Side-chain changes in an antibody Fv designed against a HicB-like antitoxin

The target was a bacterial HicB-like antitoxin domain protein: MMNSRHLQYNVIFRPEPEGGFTALVPSLAGCISFGKDLSKAKEMIIDAIQGYLASLQKHGEPIPSDDENFVSSISIPKSLKAHYA

The starting Fv was: VH: DVQLQESGPSLVKPSQTLSLTCSVTGDSISRGYWSWIRKFPGNRLEYMGYVDSSGDAYYNPSLKSRISITRDTSKNQYYLDLNSVTTEDTATYYCANKNFDYWGQGTLVTVSA VL: DIVLTQSPATLSVTPGNSVSLSCRASQSVDKYLHWYQQKSHESPRLLIKYASTRESGIPSRFSGSGSGTDFTLSINSVETEDFGMYFCQQLYRRPFTFGGGTKLEIK

Co-folded model of the target and the binder:
Amino acid sequence: MMNSRHLQYNVIFRPEPEGGFTALVPSLAGCISFGKDLSKAKEMIIDAIQGYLASLQKHGEPIPSDDENFVSSISIPKSLKAHYA
Amino acid sequence: DVQLQESGPSLVKPSQTLSLTCSVTGDSISRGYWSWIRKFPGNRLEYMGYVDSSGDAYYNPSLKSRISITRDTSKNQYYLDLNSVTTEDTATYYCANKNFDYWGQGTLVTVSA
Amino acid sequence: DIVLTQSPATLSVTPGNSVSLSCRASQSVDKYLHWYQQKSHESPRLLIKYASTRESGIPSRFSGSGSGTDFTLSINSVETEDFGMYFCQQLYRRPFTFGGGTKLEIK
Repeated sequence: MMNSRHLQYNVIFRPEPEGGFTALVPSLAGCISFGKDLSKAKEMIIDAIQGYLASLQKHGEPIPSDDENFVSSISIPKSLKAHYA
Repeated sequence: DVQLQESGPSLVKPSQTLSLTCSVTGDSISRGYWSWIRKFPGNRLEYMGYVDSSGDAYYNPSLKSRISITRDTSKNQYYLDLNSVTTEDTATYYCANKNFDYWGQGTLVTVSA
Repeated sequence: DIVLTQSPATLSVTPGNSVSLSCRASQSVDKYLHWYQQKSHESPRLLIKYASTRESGIPSRFSGSGSGTDFTLSINSVETEDFGMYFCQQLYRRPFTFGGGTKLEIK
């Protein structure tokens, strides 16, 4: 049951080789942020989401959400190969 | 109607510091990321770095020991300093916002003795 | 750094015909790829954002497709004002590198 006052968005945090994290929101195309640590990256992506949603609302565009989404990990054997172009 | 405009010297001598200003109108530099990009003769574009809403900067590793990007939120401006320039730093320098939908007009900087 | 390879380097076309420009990334950039047009003495103009979303004000004859490593900019019925340089840029991983460009010229 989704609450219209409570929107959820799944965020991917990718550690960077130089340190810090990239944060991405797959359901919101172009919603991406960076932070020097996980706490900063979370802060930055929350701000980016809020700005993204405000833009959608201003332009009368539909507001997507991840309220009904379920995230899981699926393991694939290393021996899987692509043998064509 | 966001507008960005680069300003600074058009000629810099080798070994000196290249310093540019990007003036922003129509948006606050207190939010988002604010970038510098340069285009070399021969049409090669290089991403240089950005300053974020907290004043933290990211620098392309190819430039890290020479580059500084800073801002002044009270003037709504951000800055590029590139140290120890050579003739290979001759390029058109652009500022751009986070989404790269707004760019400055570009300023040609020539590095010559 | 993620390397973006654009091909061909130069593409000659008669106005009215359709063309496709290629951008290939050295590793996956998902859909985080922009396309730009740049004419002489102008700033880059954003055409397509995030692989396939047309920027506001861009004619519908421009379209983008692809994801991962292989991306295409298509121009249906090229017009004389479309001649110039075209660049791709990835925004998946810093530094946000650009391709070497494709020059679109009149045949």

Residues are numbered sequentially along each chain, not by an antibody scheme. All structures and binding effects here were inferred by computation, not observed.

At the start, VH Asp52, Ser54 and Asp56 gathered around Lys40 on a target helix, and VH Arg31 paired with Asp47. VH Tyr33 and Lys98 hydrogen-bonded to the backbone of the target strand running from Ile32 to Phe34. VL covered the target's Leu24, Phe34 and Ala29–Gly30 loop, along with its charged Arg14, Glu16 and Glu18.

Round 1 tried VH D52S/VL Y92K. Asp52 had formed a salt bridge with target Lys40, while Tyr92 lay against target Arg14 and hydrogen-bonded to it. Predicted affinity fell, and no reliable complex emerged. Removing an acid near Lys40 and adding a positive charge near Arg14 may both have hurt.

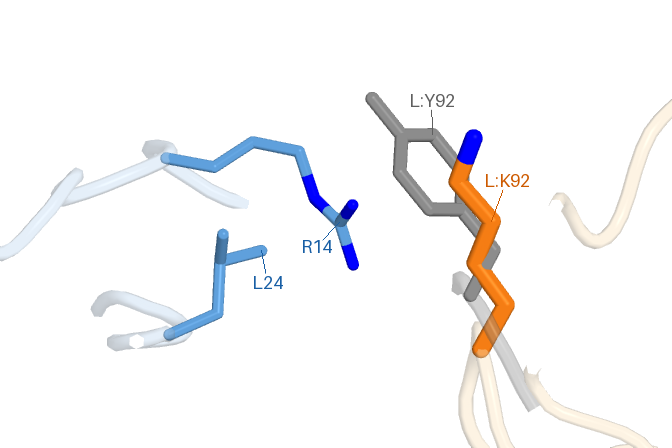
VL Y92K near target Arg14 and Leu24, with the old side chain gray, the new one orange and target residues blue. In every panel, a dashed line is a polar contact in that particular model; the description keeps to bonds found in a majority of the models.

Round 2 made VH D56E/VL Y50L. Asp56 had paired with target Lys40, and Tyr50 had covered the Ala29–Gly30 loop, hydrogen-bonding to its backbone. The pair was predicted to be tolerated, with essentially no change, and was not kept. The longer Glu56 reached target Lys36 as well as Lys40. Leu50 still covered the loop but lacked the hydrogen bond, so the effects may have cancelled.

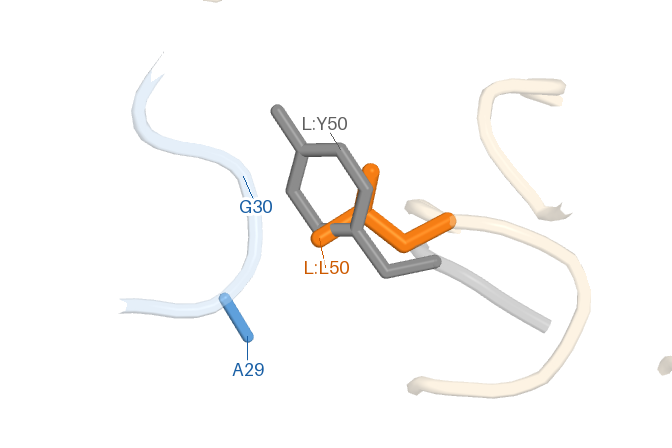
VL Y50L beside target Ala29 and Gly30.

In round 3, VH S54K/VL R93K replaced a serine hydrogen-bonded to target Lys40 and an arginine that lay along target Arg14 and paired with Glu16. The result was a predicted loss. The binding geometry became uncertain, but Lys54 plausibly repelled Lys40.

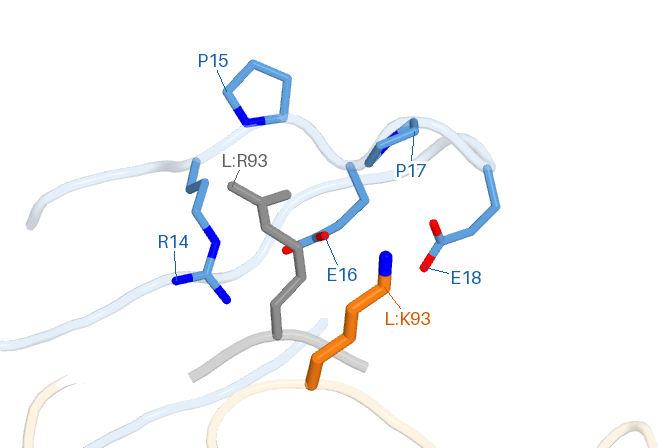
VL R93K beside the target stretch from Arg14 to Glu18.

Round 4 combined VH R31K/Y50R/Y58L. Arg31 had paired with target Asp47, Tyr50 had grazed Phe34, and Tyr58 had no lasting contact. Predicted affinity was lower, with no dependable structure to explain why. A charge placed near the nonpolar Phe34 was one possible cost.

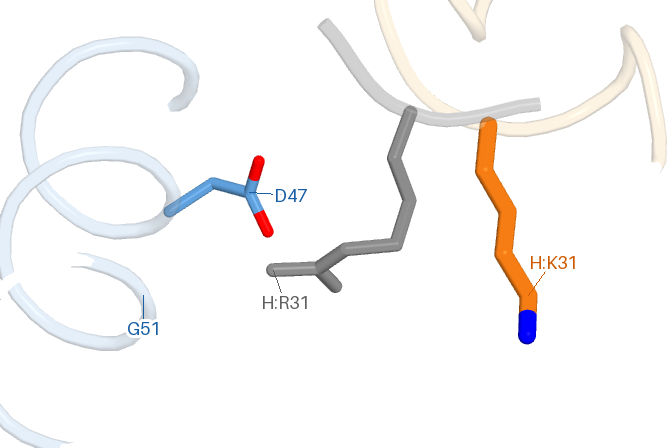
VH R31K with target Asp47 and Gly51.

Round 5, VL Y92Q/R93W, changed neighbors that both rested on target Arg14, with Arg93 also bridging to Glu16. Predicted affinity fell sharply, and the Fv could not be placed reliably. Losing an aromatic face for Arg14 and a countercharge for Glu16 probably undermined this patch.

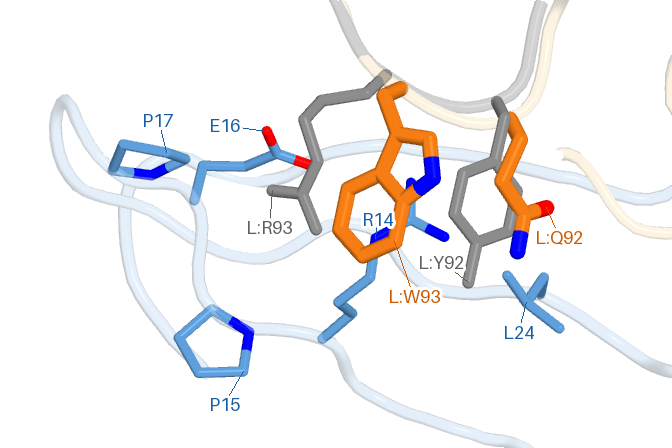
VL Y92Q/R93W with target Arg14, Glu16 and Leu24.

Round 6 introduced VH S54H/VL Y50H, where the serine had hydrogen-bonded to target Lys40 and the tyrosine to the Gly30 backbone. Predicted affinity rose, making this the best design so far. His54 lay against target Lys40 and Met44 and hydrogen-bonded to Glu43, while His50 covered the loop and bonded to the Ala29 backbone. VH Tyr33 and Ser53 also met Met44, although VH Asp52 lost its salt bridge. Histidine's compact polar ring may have suited both sites by combining packing with hydrogen bonding.

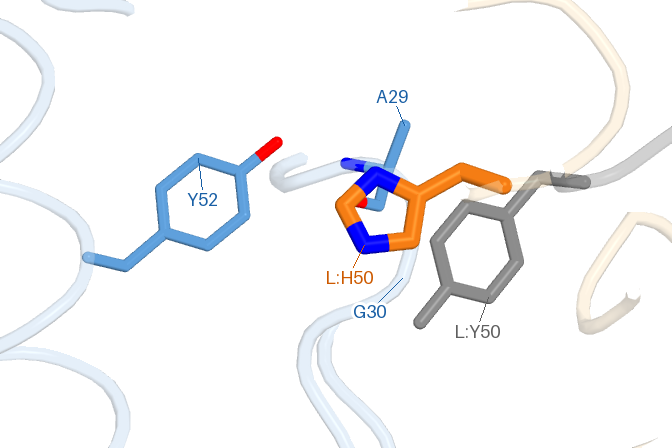
VL Y50H with target Ala29, Gly30 and Tyr52.

Round 7 applied VH Y33D/S53A to that design. Both residues had touched target Met44, and Tyr33 also lay on Ser33 and Phe34, bonding to the latter's backbone. The pair was predicted to be damaging. Asp33 and Ala53 only brushed Met44, suggesting that contact had been surrendered with too little in return.

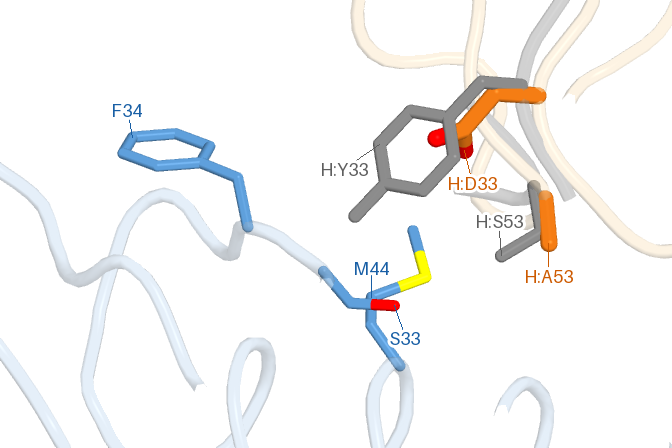
VH Y33D/S53A with target Ser33, Phe34 and Met44.

Round 8 tested VL H50Y/Y92F. His50 had bonded to the target's Ala29 backbone, and Tyr92 had contacted Arg14 and Leu24. A predicted loss followed. Tyr50 bonded to Gly30 instead. Phe92 kept its packing and backbone bond with Arg14 but lost the side-chain hydrogen bond and the Leu24 contact, so the missing hydroxyl may have mattered.

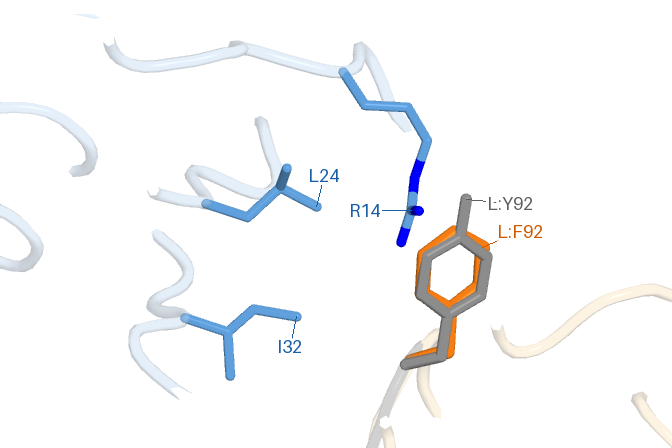
VL Y92F with target Arg14, Leu24 and Ile32.

In round 9, VH R31K/VL Y32F altered the arginine paired with target Asp47 and the tyrosine covering Leu24, Gly30 and Ile32. Predicted affinity fell. Phe32 preserved that packing, but Lys31 found no stable partner and VL Tyr92 slipped off Leu24. Lysine, despite its charge, perhaps lacked arginine's reach.

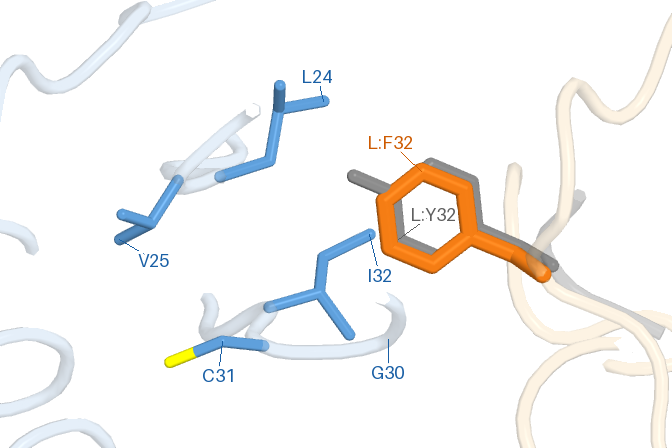
VL Y32F with target Leu24, Gly30 and Ile32.

Round 10 combined VH Y33Q/N99W with VL L91I. Tyr33 had contacted target Ser33, Phe34 and Met44, Asn99 had no steady partner, and Leu91 had only skimmed Ile32. The predicted gain was large, and all three were carried forward. Trp99 settled against target Cys31, Ala48 and Tyr52, Ile91 packed against Ile32, and Gln33 made no lasting contact. The VH Gly32 backbone bonded to target Asp47, and VH Asp52 regained Lys40. New nonpolar packing by the broad indole and branched isoleucine probably outweighed the tyrosine's lost contacts, though no replacement was tested alone.

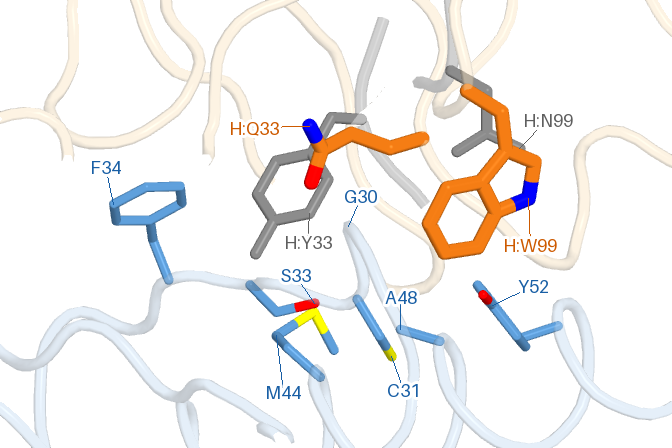
VH Y33Q/N99W with target Cys31, Ser33, Phe34, Met44, Ala48 and Tyr52.

Round 11 made VH Y58W/VL H50Y. Tyr58 had no steady contact, while His50 by now bonded to the target's Gly30 backbone. Predicted affinity was lower than for the best design so far. Trp58 gained nothing, Tyr50 covered the loop without the hydrogen bond, and VL Ile91 lost its packing on Ile32. The larger ring at VL position 50 may have disturbed the nearby fit.

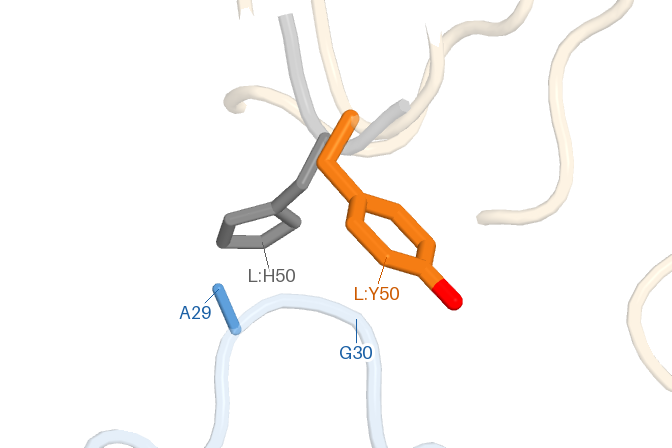
VL H50Y beside target Ala29 and Gly30.

Round 12 joined VH R31Y to VL H50Y/R93S. Arg31 now only grazed target Asp47, His50 held the loop, and Arg93 contacted Arg14 and Glu16. The combination was predicted to be severely damaging and gave no trustworthy complex. Serine's inability to form a salt bridge with Glu16 was a likely contributor.

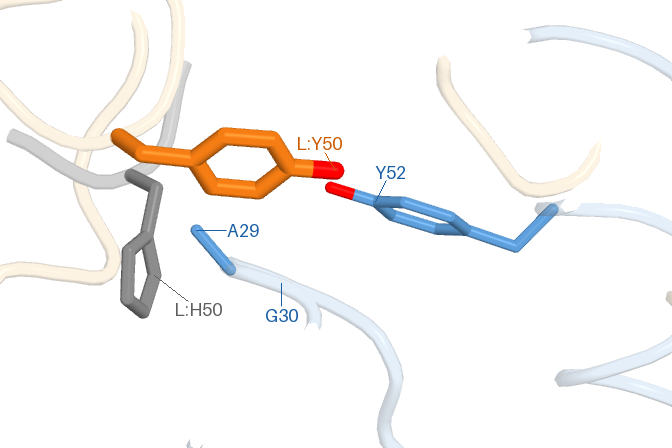
VL H50Y with target Ala29, Gly30 and Tyr52.

Round 13, VL H50Y/I91L, restored the starting residues where histidine had held the target loop and isoleucine had pressed on Ile32. Predicted affinity fell steeply. Tyr50 retained the loop contacts, including the hydrogen bond, whereas Leu91 scarcely reached Ile32. Branching close to the backbone may have fitted better there, but the contacts did not fully explain so large a loss.

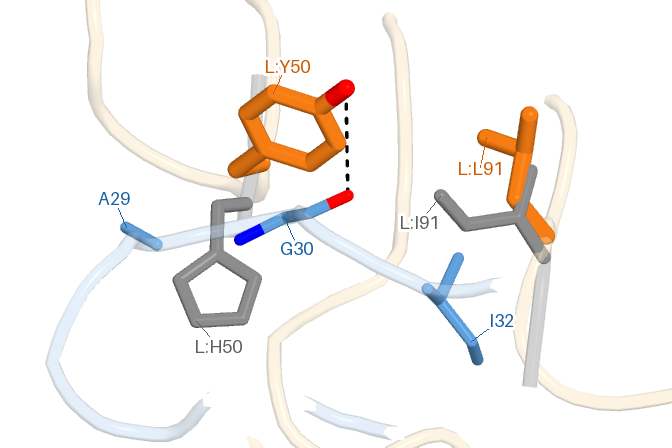
VL H50Y/I91L with target Ala29, Gly30 and Ile32.

Round 14 tried VH S53R with VL Y92S/R94S. Ser53 had lightly touched target Met44 and Asp47, Tyr92 had engaged Arg14 and Leu24, and Arg94 had rested on Phe34. A large predicted loss resulted, with the binding mode unresolved. The serines were probably too short to cover those surfaces, and Arg53 may have crowded the helix.

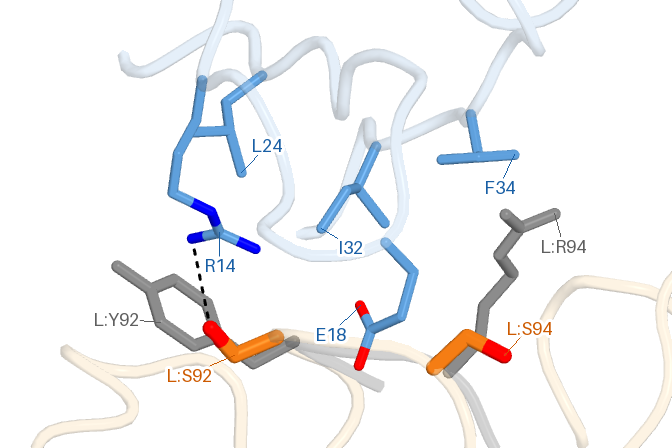
VL Y92S/R94S with target Arg14, Glu18, Leu24, Ile32 and Phe34.

Round 15 paired VH G32I with VL Y32W/H50Y. The glycine's backbone had bonded to target Asp47, the tyrosine had covered Leu24, Gly30 and Ile32, and the histidine had held the loop. Predicted affinity was much lower. The new isoleucine made no stable contact, and Trp32 and Tyr50 both sat on Ala29 and Gly30. VH Ser53 picked up Asp47, but VH His54 and Lys98 lost hydrogen bonds and VL Ile91 left target Ile32, suggesting that added bulk had shifted the interface.

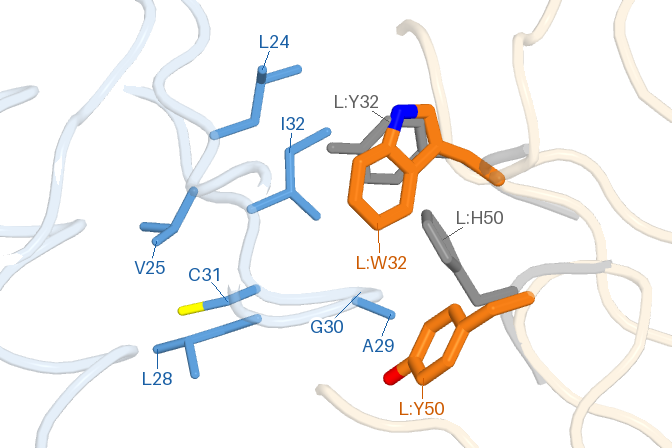
VL Y32W/H50Y with target Leu24, Ala29, Gly30 and Ile32.

Round 16 made VH D56N with VL Y92R/F96W. Asp56 had paired with target Lys40, Tyr92 had contacted Arg14 and Leu24, and Phe96 had no persistent partner. Predicted affinity fell greatly, leaving no convincing complex. Neutralizing a partner of Lys40 and setting arginine beside Arg14 were plausible causes.

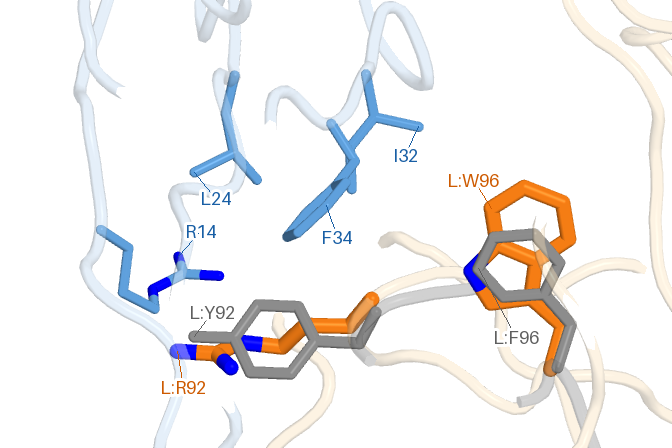
VL Y92R/F96W with target Arg14, Leu24, Ile32 and Phe34.

The best design overall came from round 10 and had far higher predicted affinity than the start. It carried VH Y33Q/S54H/N99W and VL Y50H/L91I: VH: DVQLQESGPSLVKPSQTLSLTCSVTGDSISRGQWSWIRKFPGNRLEYMGYVDSHGDAYYNPSLKSRISITRDTSKNQYYLDLNSVTTEDTATYYCANKWFDYWGQGTLVTVSA VL: DIVLTQSPATLSVTPGNSVSLSCRASQSVDKYLHWYQQKSHESPRLLIKHASTRESGIPSRFSGSGSGTDFTLSINSVETEDFGMYFCQQIYRRPFTFGGGTKLEIK

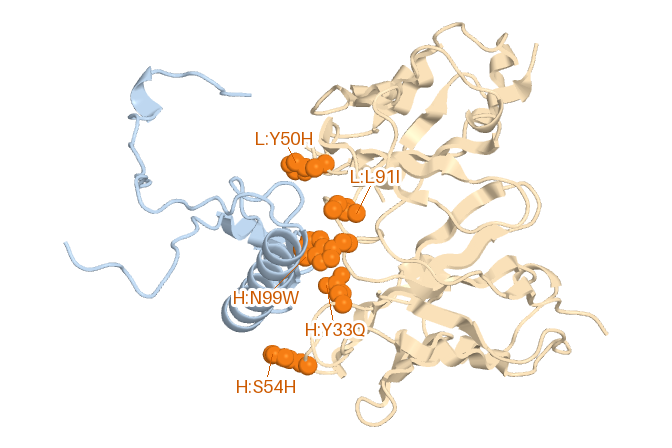
The final complex, with the target pale blue, the Fv pale orange and side chains that differ from the start as orange spheres.

Against this target, the predictions favored close nonpolar packing: a large aromatic at VH 99 for target Cys31, Ala48 and Tyr52, isoleucine at VL 91 for Ile32, and tyrosine at VL 32 over Leu24. Polar contacts completed the interface. VH Asp52 and Asp56 matched target Lys40, VH His54 reached Glu43 and Met44, VH Lys98 bonded to the strand, and the VH Gly32 backbone met Asp47. In VL, the preferred residues were a compact histidine at 50 on the Ala29–Gly30 loop, tyrosine at 92 against Arg14, and arginines at 93 and 94 for Glu16 and Phe34.

The predictions disfavored new positive charges near target Lys40 or Arg14, extra bulk at position 32 in VH and VL, a return to tyrosine at VL 50, and every combination that replaced VL Tyr92, VL Arg93 or VH Arg31. Because replacements always came in groups, each single-position preference remains an inference.